The target is a HicB family antitoxin of a type II toxin-antitoxin system, from Acidobacteriota.

Target sequence: MKNHVFNIVVEEDEHEDGRPAFRAYCPALESMGAATWGDTREEAIKHIGEVLHIIVDELSEEGKEIPPDALISSTRSSAVSVSV

Starting nanobody (VHH), numbered sequentially: QVQLQESGGGLVQAGGSLRLSCAASGRISNFLVMGWYRQAPGKERELVATIRRLGGINYADSVRGRFTIARDNAKNTVYLQMNSLNPEDTAVYYCNAYGSDRASMGLADYWGQGTQVTVSS

Modelled complex:
């Protein structure tokens, strides 16, 4: 079982009706669908973790590596761990 | 809001072929999994095929070798090529997609209204 630490962005966004929300995405994997939303920052982070889990599972099944620029490679104090 | 619309159903003779399409409308472009389910009269809805974003595919045993699923990620569209059809394939075929949008605020399933496929002997 391996924890991967992903480079994600969480930004302010809106529901379709304009109520406040948050968008979370992984820039390096955005073309693979690594973007989602939440009503709070914490929920958006939880949801992007769930999305990334699905994407990583597919990469593994296809014998493909996680793009290195999707990961925070090590020792940075600003790293955020996203795992499921 | 996301809507899925199936097309390509109809009546075909046994041994024939049909190609189903399902296109998503709305402001979502990032379905992680798309697929097809079917429901015959008096039976429960059953999985036919799924396809993941990188092309990982799962087929029901009853259709393996006869049906081919494909997707176009740029168009958020999934296709089902159905060959060597037999009367037991008669059913309403439903498109399914799994992803998120600003309305769902997380992962959710989306379903089409269904398209009828009828295979006559």
């Amino acid at each position: 079982m391996k924890n991967h630490v992903f480079n994600i962005v969480v930004e302010e966004d809106e529901h379709e009706d304009g109520r406040p929300a948050f968008r979370a995405y992984c820039p390096a994997l955005e073309s693979m669908g690594a973007a989602t939303w939440g009503d709070t920052r914490e929920e958006a982070i939880k949801h992007i973790g769930e999305v990334l889990h699905i994407i990583v599972d597919e990469l593994s099944e296809e014998g493909k590596e996680i793009p290195p620029d999707a990961l925070i490679s090590s020792t940075r104090s600003s790293a955020v761990s996203v795992s499921v | 809001q996301v809507q899925l619309q199936e097309s390509g159903g109809g009546l075909v003779q046994a041994g024939g072929s049909l190609r189903l399409s399902c296109a998503a409308s709305g402001r979502i472009s990032n379905f992680l999994v798309m697929g097809w389910y079917r429901q015959a009269p008096g039976k429960e809805r059953e999985l036919v095929a799924t396809i993941r974003r990188l092309g990982g595919i799962n087929y029901a045993d009853s259709v393996r070798g006869r049906f081919t699923i494909a997707r176009d990620n740029a168009k958020n569209t999934v296709y089902l090529q159905m060959n060597s059809l037999n009367p037991e394939d008669t059913a309403v075929y439903y498109c399914n997609a799994y992803g998120s949008d600003r309305a769902s605020m997380g992962l959710a399933d989306y379903w089409g209204q269904g398209t009828q496929v009828t295979v006559s002997s």

All structures and outcomes here are computational predictions, judged at the binding interface, not measurements.

The first mutant, R53E+R102E in CDR2 and CDR3, is predicted to destabilize the complex severely relative to the starting design. Originally, the binder's R53 hydrogen bonds to the backbone of target S31 and rests on M32, while its R102 bonds to the backbone of target E14 and H15. The mutant cannot be placed reliably. Glutamate cannot donate those hydrogen bonds, and nearby acidic target residues may repel it.

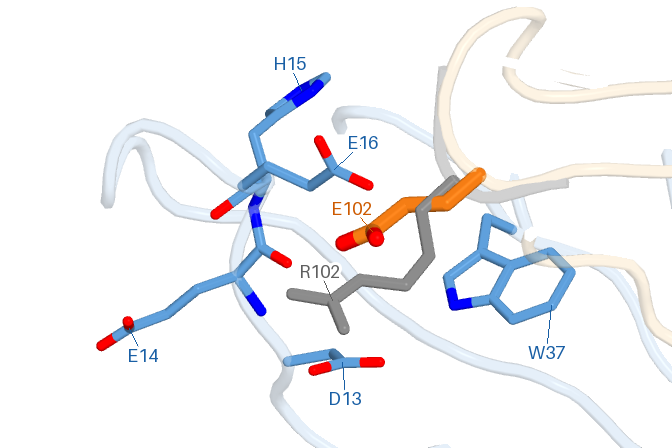
R102E beside target D13, E14, H15 and W37, with the old side chain gray, the new one orange and target residues blue. Throughout, dashed lines are the polar contacts of just the one model drawn; some don't hold up in repeat predictions, and the text doesn't count them.

R52Y+S104L+M105F, spanning CDR2 and CDR3, underperforms the starting design in silico. Tyrosine lies against target I54 and E58 but forfeits the arginine's salt bridge to E61 and hydrogen bond to the I54 backbone. Phenylalanine covers the methionine's patch around target W37, yet the backbone bond to H47 disappears. Binder position 104 makes no lasting contact either way, so the other two replacements are likelier causes.

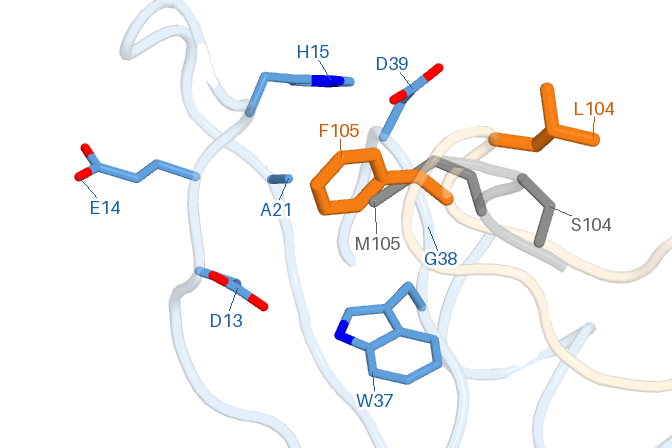
M105F and S104L, with target H15, A21, W37 and G38.

R52K+R53K, both in CDR2, leaves predicted affinity about level with the start. The lysines give up hydrogen bonds to the target backbone at I54 and S31 but preserve the E61 salt bridge and the packing against M32 and E58. A long, positive side chain seems sufficient at both positions.

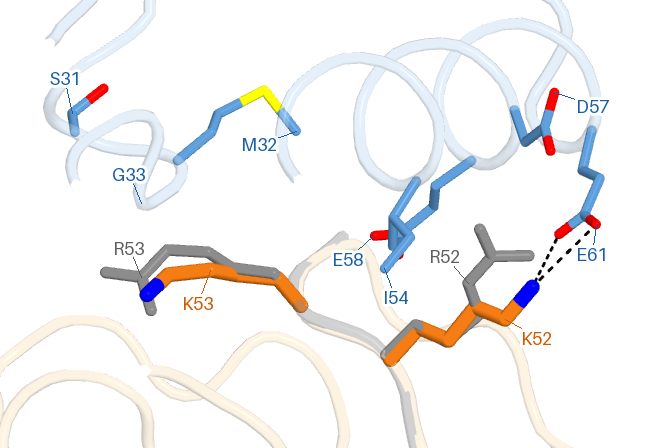
R53K and R52K near target S31, M32, E58 and E61.

R52K+G56A, also in CDR2, is predicted to make little difference to binding. Lysine again pairs with target E61, and alanine, like the glycine before it, only grazes the helix carrying E58 and E62. The starting design remains the running best.

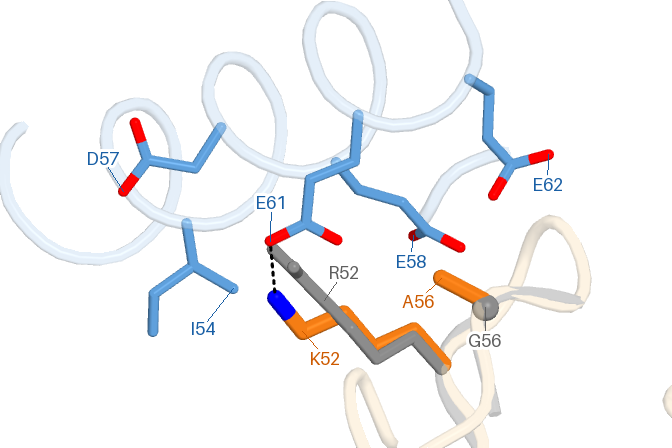
R52K and G56A alongside target E58, E61 and E62.

Y98G+L107H, in CDR3, is predicted to impair binding drastically. In the starting design, binder Y98 only brushes target I54, while binder L107 leans on E50 and V51 of the same helix. The mutant has no trustworthy bound arrangement. A polar histidine may suit the valine surface poorly, and trading an aromatic ring for glycine may loosen the base of the loop, but the two effects cannot be separated.

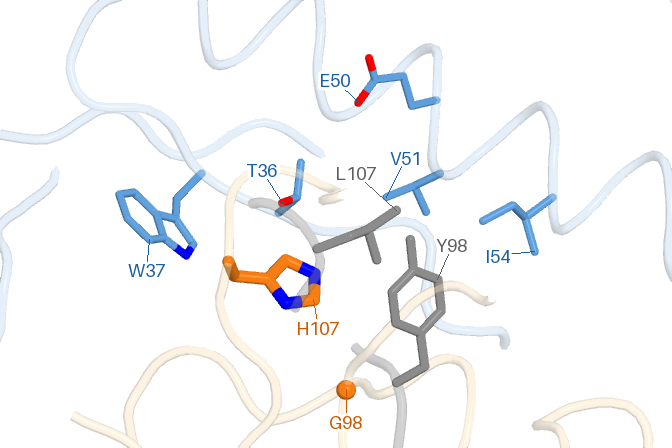
L107H and Y98G near target E50, V51 and I54.

G56A+S100P+R102K, in CDR2 and CDR3, is predicted to improve binding and becomes the running best. Binder A56 now sits against target E58 and E62, its backbone bonding to E58. Proline trades the serine's hydrogen bond to target T36 for packing across A35, T36 and W37. Lysine loses the bond to the target's H15 backbone but keeps E14 and W37 and adds a salt bridge to D13. Closer packing and charge pairing may both help, though no replacement is isolated.

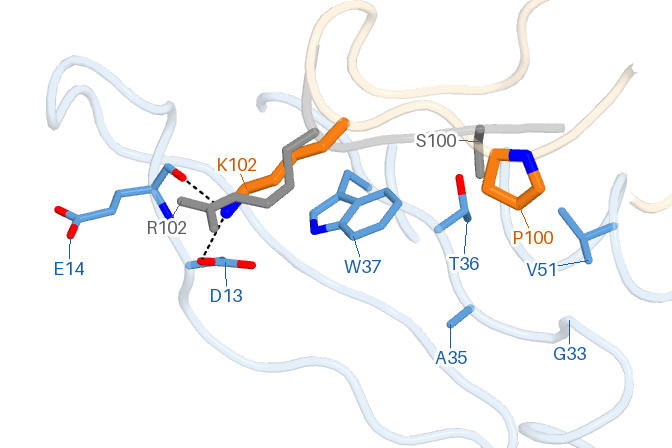
R102K and S100P with target D13, E14, A35, T36 and W37.

V33I+L107I, in CDR1 and CDR3, performs much like the running best in silico and is not kept. Binder position 33 loses its faint contact with target I54. Binder I107 reaches target E50 as well as V51, and the neighboring G106 gains a backbone bond to target T36, but these additions bring no clear advantage.

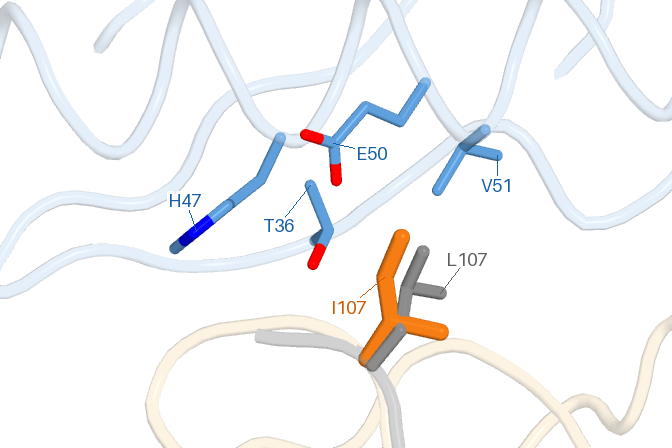
L107I among target T36, H47, E50 and V51.

With R52Y+K102R+M105R, in CDR2 and CDR3, predicted affinity is lower than for the running best. Tyrosine once more sacrifices the salt bridge to target E61. Arginine at binder position 102 retains the lysine's contacts, making it the least likely cause. Binder R105 forms a salt bridge with target D39 but abandons the methionine's broad contact with H15, A21, W37 and G38, along with its backbone bond to H47. A charge pair may be poor compensation for that much packing.

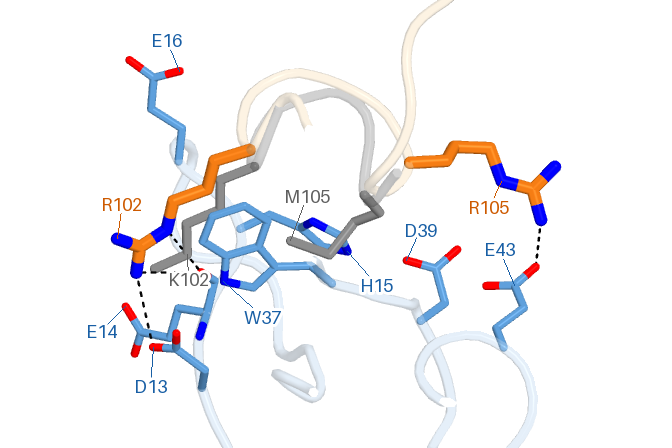
M105R and K102R beside target D13, H15, W37 and D39.

R53K+L107I, in CDR2 and CDR3, is predicted to leave the complex about as stable as before, so the running best stands. Lysine drops the hydrogen bond to the backbone of target S31 while holding on to M32 and E58, again suggesting that this bond is dispensable. Isoleucine adds target E50 to its V51 contact, and the bond from binder G106 to target T36 reappears.

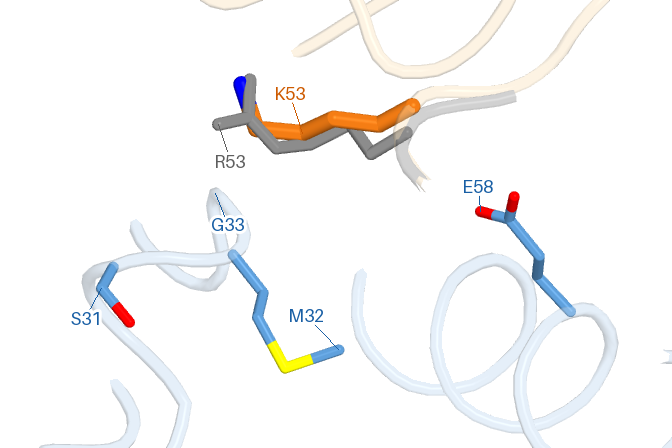
R53K with target S31, M32, G33 and E58.

L32Y+R52G, in CDR1 and CDR2, is predicted to diminish binding. Binder L32 nestles against the hydrophobic helix face formed by target V51, I54 and I55. Tyrosine gains a hydrogen bond to the target's G33 backbone but no longer reaches I55. Glycine at binder position 52 removes the salt bridge to target E61 and most of the contact with E58, and binder P100 also slips off target A35 and T36. Either replacement could account for the decline.

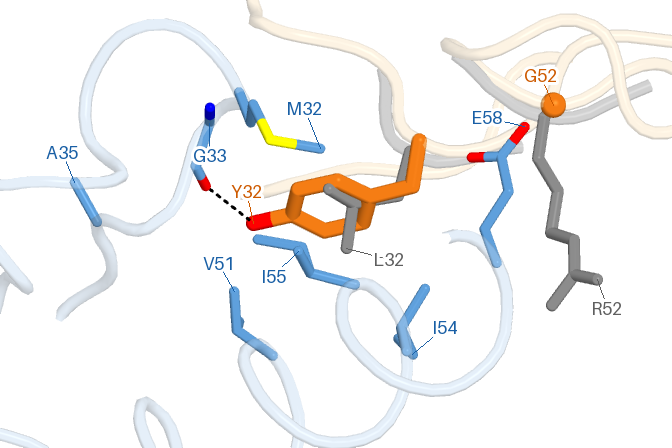
L32Y and R52G next to target G33, V51, I54, I55 and E58.

For R52Y+A56R, both in CDR2, predicted affinity is essentially unchanged, and the mutant is not carried forward. Tyrosine rests on target I54 and E58 and loses the salt bridge to E61, but binder R56 now makes that bridge while keeping the backbone bond to target E58. This suggests that the positive charge facing the acidic end of the helix can come from more than one place in the loop.

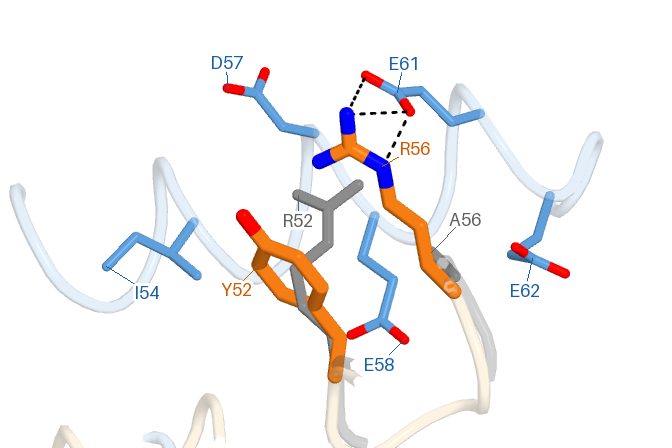
A56R and R52Y along target I54, E58, E61 and E62.

I57L+L107I, in CDR2 and CDR3, outperforms the running best in silico and takes its place. Binder position 57 has no persistent target contact with either side chain. Where binder L107 touches only target V51, I107 spans H47, E50 and V51. Binder P100 also meets target V51, binder G106 bonds to target T36, and binder R53 reaches target G33. Since L107I appears in two earlier mutants that make no difference, I57L may help indirectly, perhaps by adjusting the shape of CDR2, but the contacts do not settle this.

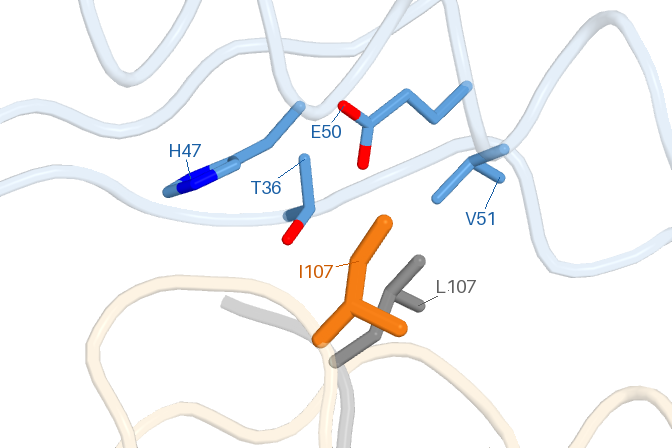
L107I facing target T36, H47, E50 and V51.

A56I+G106N, in CDR2 and CDR3, is predicted to destabilize the complex relative to the new running best. Isoleucine spreads over target E58, E61 and E62 but loses the alanine's backbone bond to E58. Asparagine hydrogen bonds to target H47 at the expense of the glycine's backbone bond to T36. In both places side-chain contacts displace a main-chain hydrogen bond, which may mean the loops no longer sit as closely.

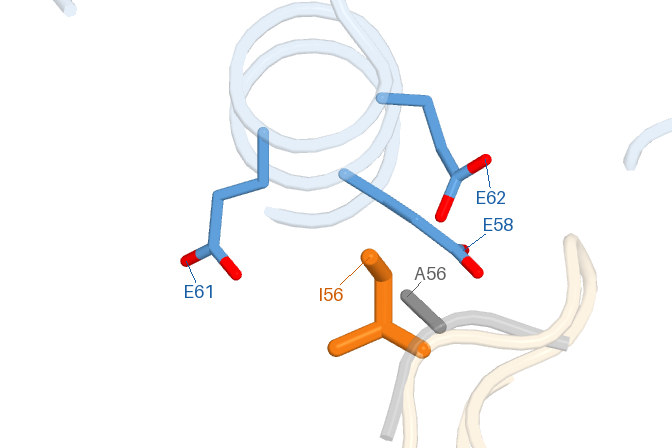
A56I beside target E58, E61 and E62.

R53S+P100A+D101N, across CDR2 and CDR3, underperforms by a wide margin in silico. Serine keeps the hydrogen bond to the backbone of target M32 and adds bonds to E58, but lacks the arginine's packing on M32 and G33. Alanine retains target T36 while losing the proline's contacts with A35 and V51, and binder G106 loses its bond to T36. Binder position 101 only skims target W37 either way. Lost packing plausibly outweighs the new hydrogen bonds, although an indirect effect of D101N cannot be excluded.

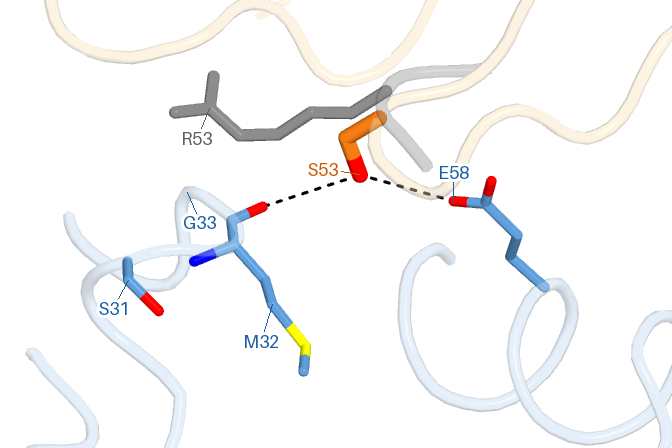
R53S near target S31, M32, G33 and E58.

V33I+M34V, both in CDR1, is predicted to boost binding, and both replacements join the running best. Binder I33 settles against target I54, which the valine hardly reaches, and binder R52 regains its hydrogen bond to that residue's backbone. Binder position 34 has no stable contact before or after. V33I makes no such contact in its earlier mutant, so M34V or the intervening I57L may help orient the longer side chain toward the helix.

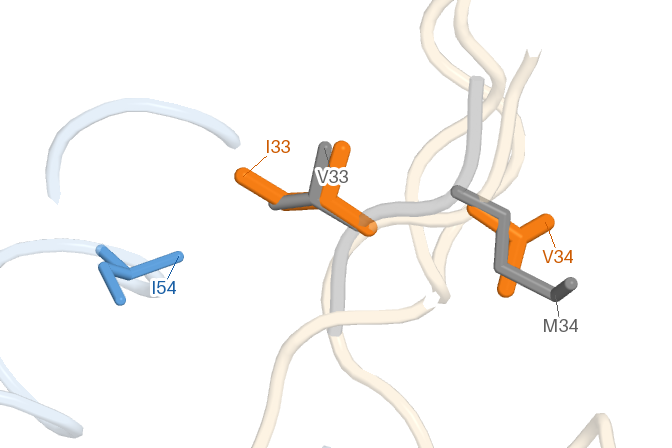
V33I and M34V with target I54.

R52Y+G106A, in CDR2 and CDR3, is predicted to impair binding compared with this running best. Tyrosine touches target I54 and E58 without the arginine's hydrogen bond to the I54 backbone. Alanine loses the backbone bond to target T36, and the adjacent binder M105 loses its own to target H47. Binder L32 also parts from target I55. Both mutants that replace G106 lack the T36 bond, suggesting that even a methyl group disturbs this stretch of loop, though neither changes the glycine alone.

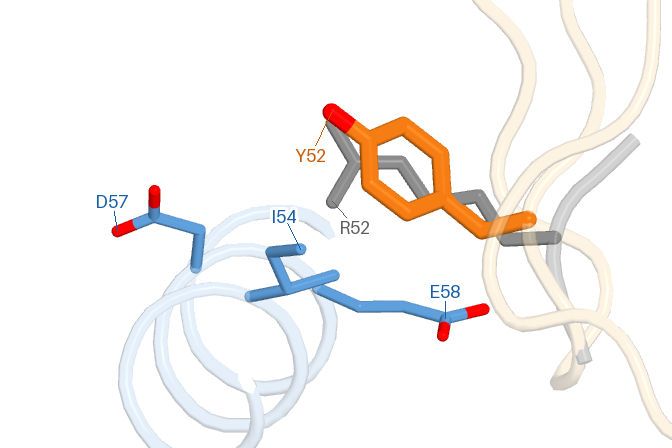
R52Y alongside target I54, D57 and E58.

With P100S+M105P, both in CDR3, predicted affinity is far lower. In the running best, binder P100 lies on target T36 and V51, and binder M105 covers the patch around target W37 while its backbone bonds to H47. No dependable complex emerges for the mutant. Serine at position 100 is compatible with a bound structure in the starting design, so suspicion falls mainly on P105, which is short, constrains the backbone and has no amide hydrogen to donate.

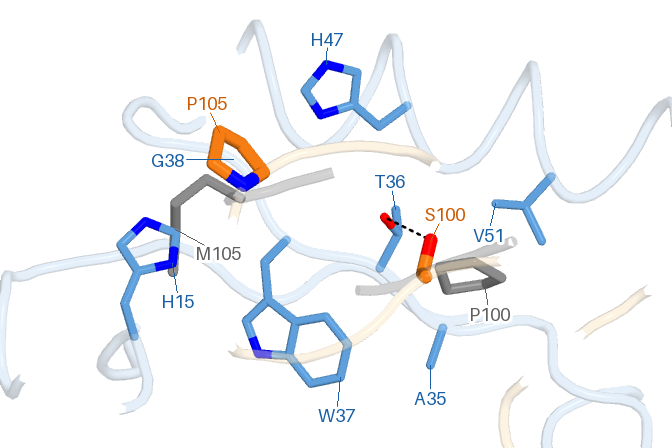
M105P and P100S among target H15, T36, W37, H47 and V51.

L32V+D101N, in CDR1 and CDR3, is predicted to diminish binding sharply. The shorter valine keeps target I54 but falls short of V51 and I55. Binder R52 loses its bond to the target's I54 backbone, and binder A56 its contact with target E62. Thinner hydrophobic packing is a plausible cause. However, both mutants containing D101N fare very poorly even though its slight contact with target W37 is unchanged, so the aspartate may have a role the contacts do not reveal.

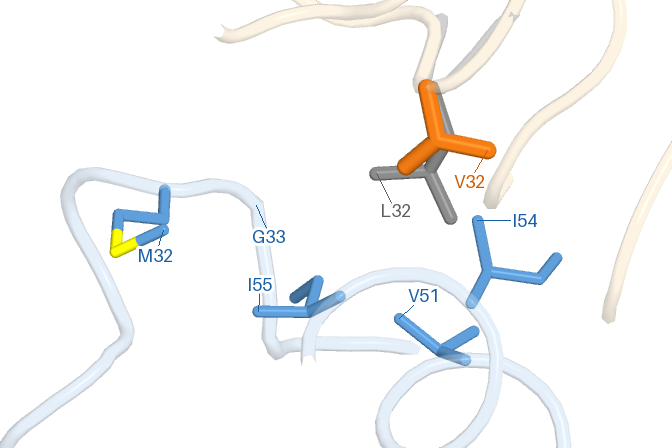
L32V facing target V51, I54 and I55.

The overall best design carries V33I+M34V+G56A+I57L+S100P+R102K+L107I. Its predicted affinity is far higher than that of the starting design, and its interface is modelled with confidence.

Final sequence: QVQLQESGGGLVQAGGSLRLSCAASGRISNFLIVGWYRQAPGKERELVATIRRLGALNYADSVRGRFTIARDNAKNTVYLQMNSLNPEDTAVYYCNAYGPDKASMGIADYWGQGTQVTVSS

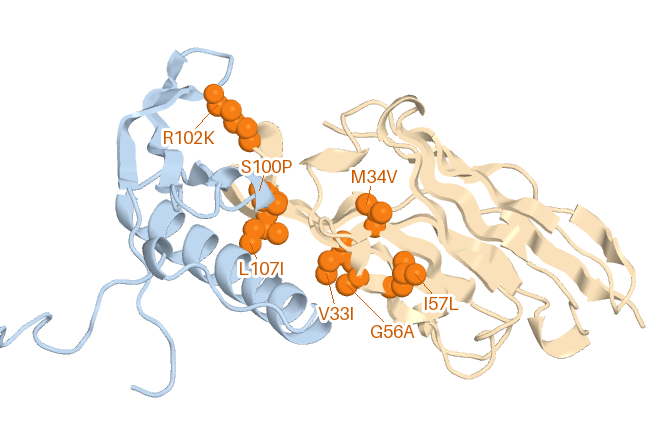
The whole final complex, with the target pale blue, the binder pale orange and the side chains that differ from the start as orange spheres.

The predictions favor a binder that covers the target's hydrophobic helix face with aliphatic side chains. Leucine at binder position 32 spans target V51, I54 and I55, isoleucine at binder position 33 joins Y98 against target I54, and isoleucine at binder position 107 meets target E50 and V51. In CDR2, they favor long, positive side chains at positions 52 and 53, where lysine does about as well as arginine. Binder L54, never varied, lies on target M32, E58 and L59, while the backbone of binder residues 54 to 56 bonds to target E58. Alanine suits position 56, and arginine is tolerated there alongside Y52.

In CDR3, the predictions favor proline at 100 against target T36 and V51, a positive residue at 102 toward target D13 and E14, a flexible, hydrophobic methionine at 105 over the target's W37 patch, and glycine at 106 for the backbone bond to target T36. They disfavor mutants that put glutamate at binder positions 53 and 102, remove the charge at 52 without supplying one nearby, shorten the side chains at 53 and 100, combine G98 with H107, or replace L32, D101, M105 or G106. Because every mutant combines replacements, each of these preferences for a single position remains an inference.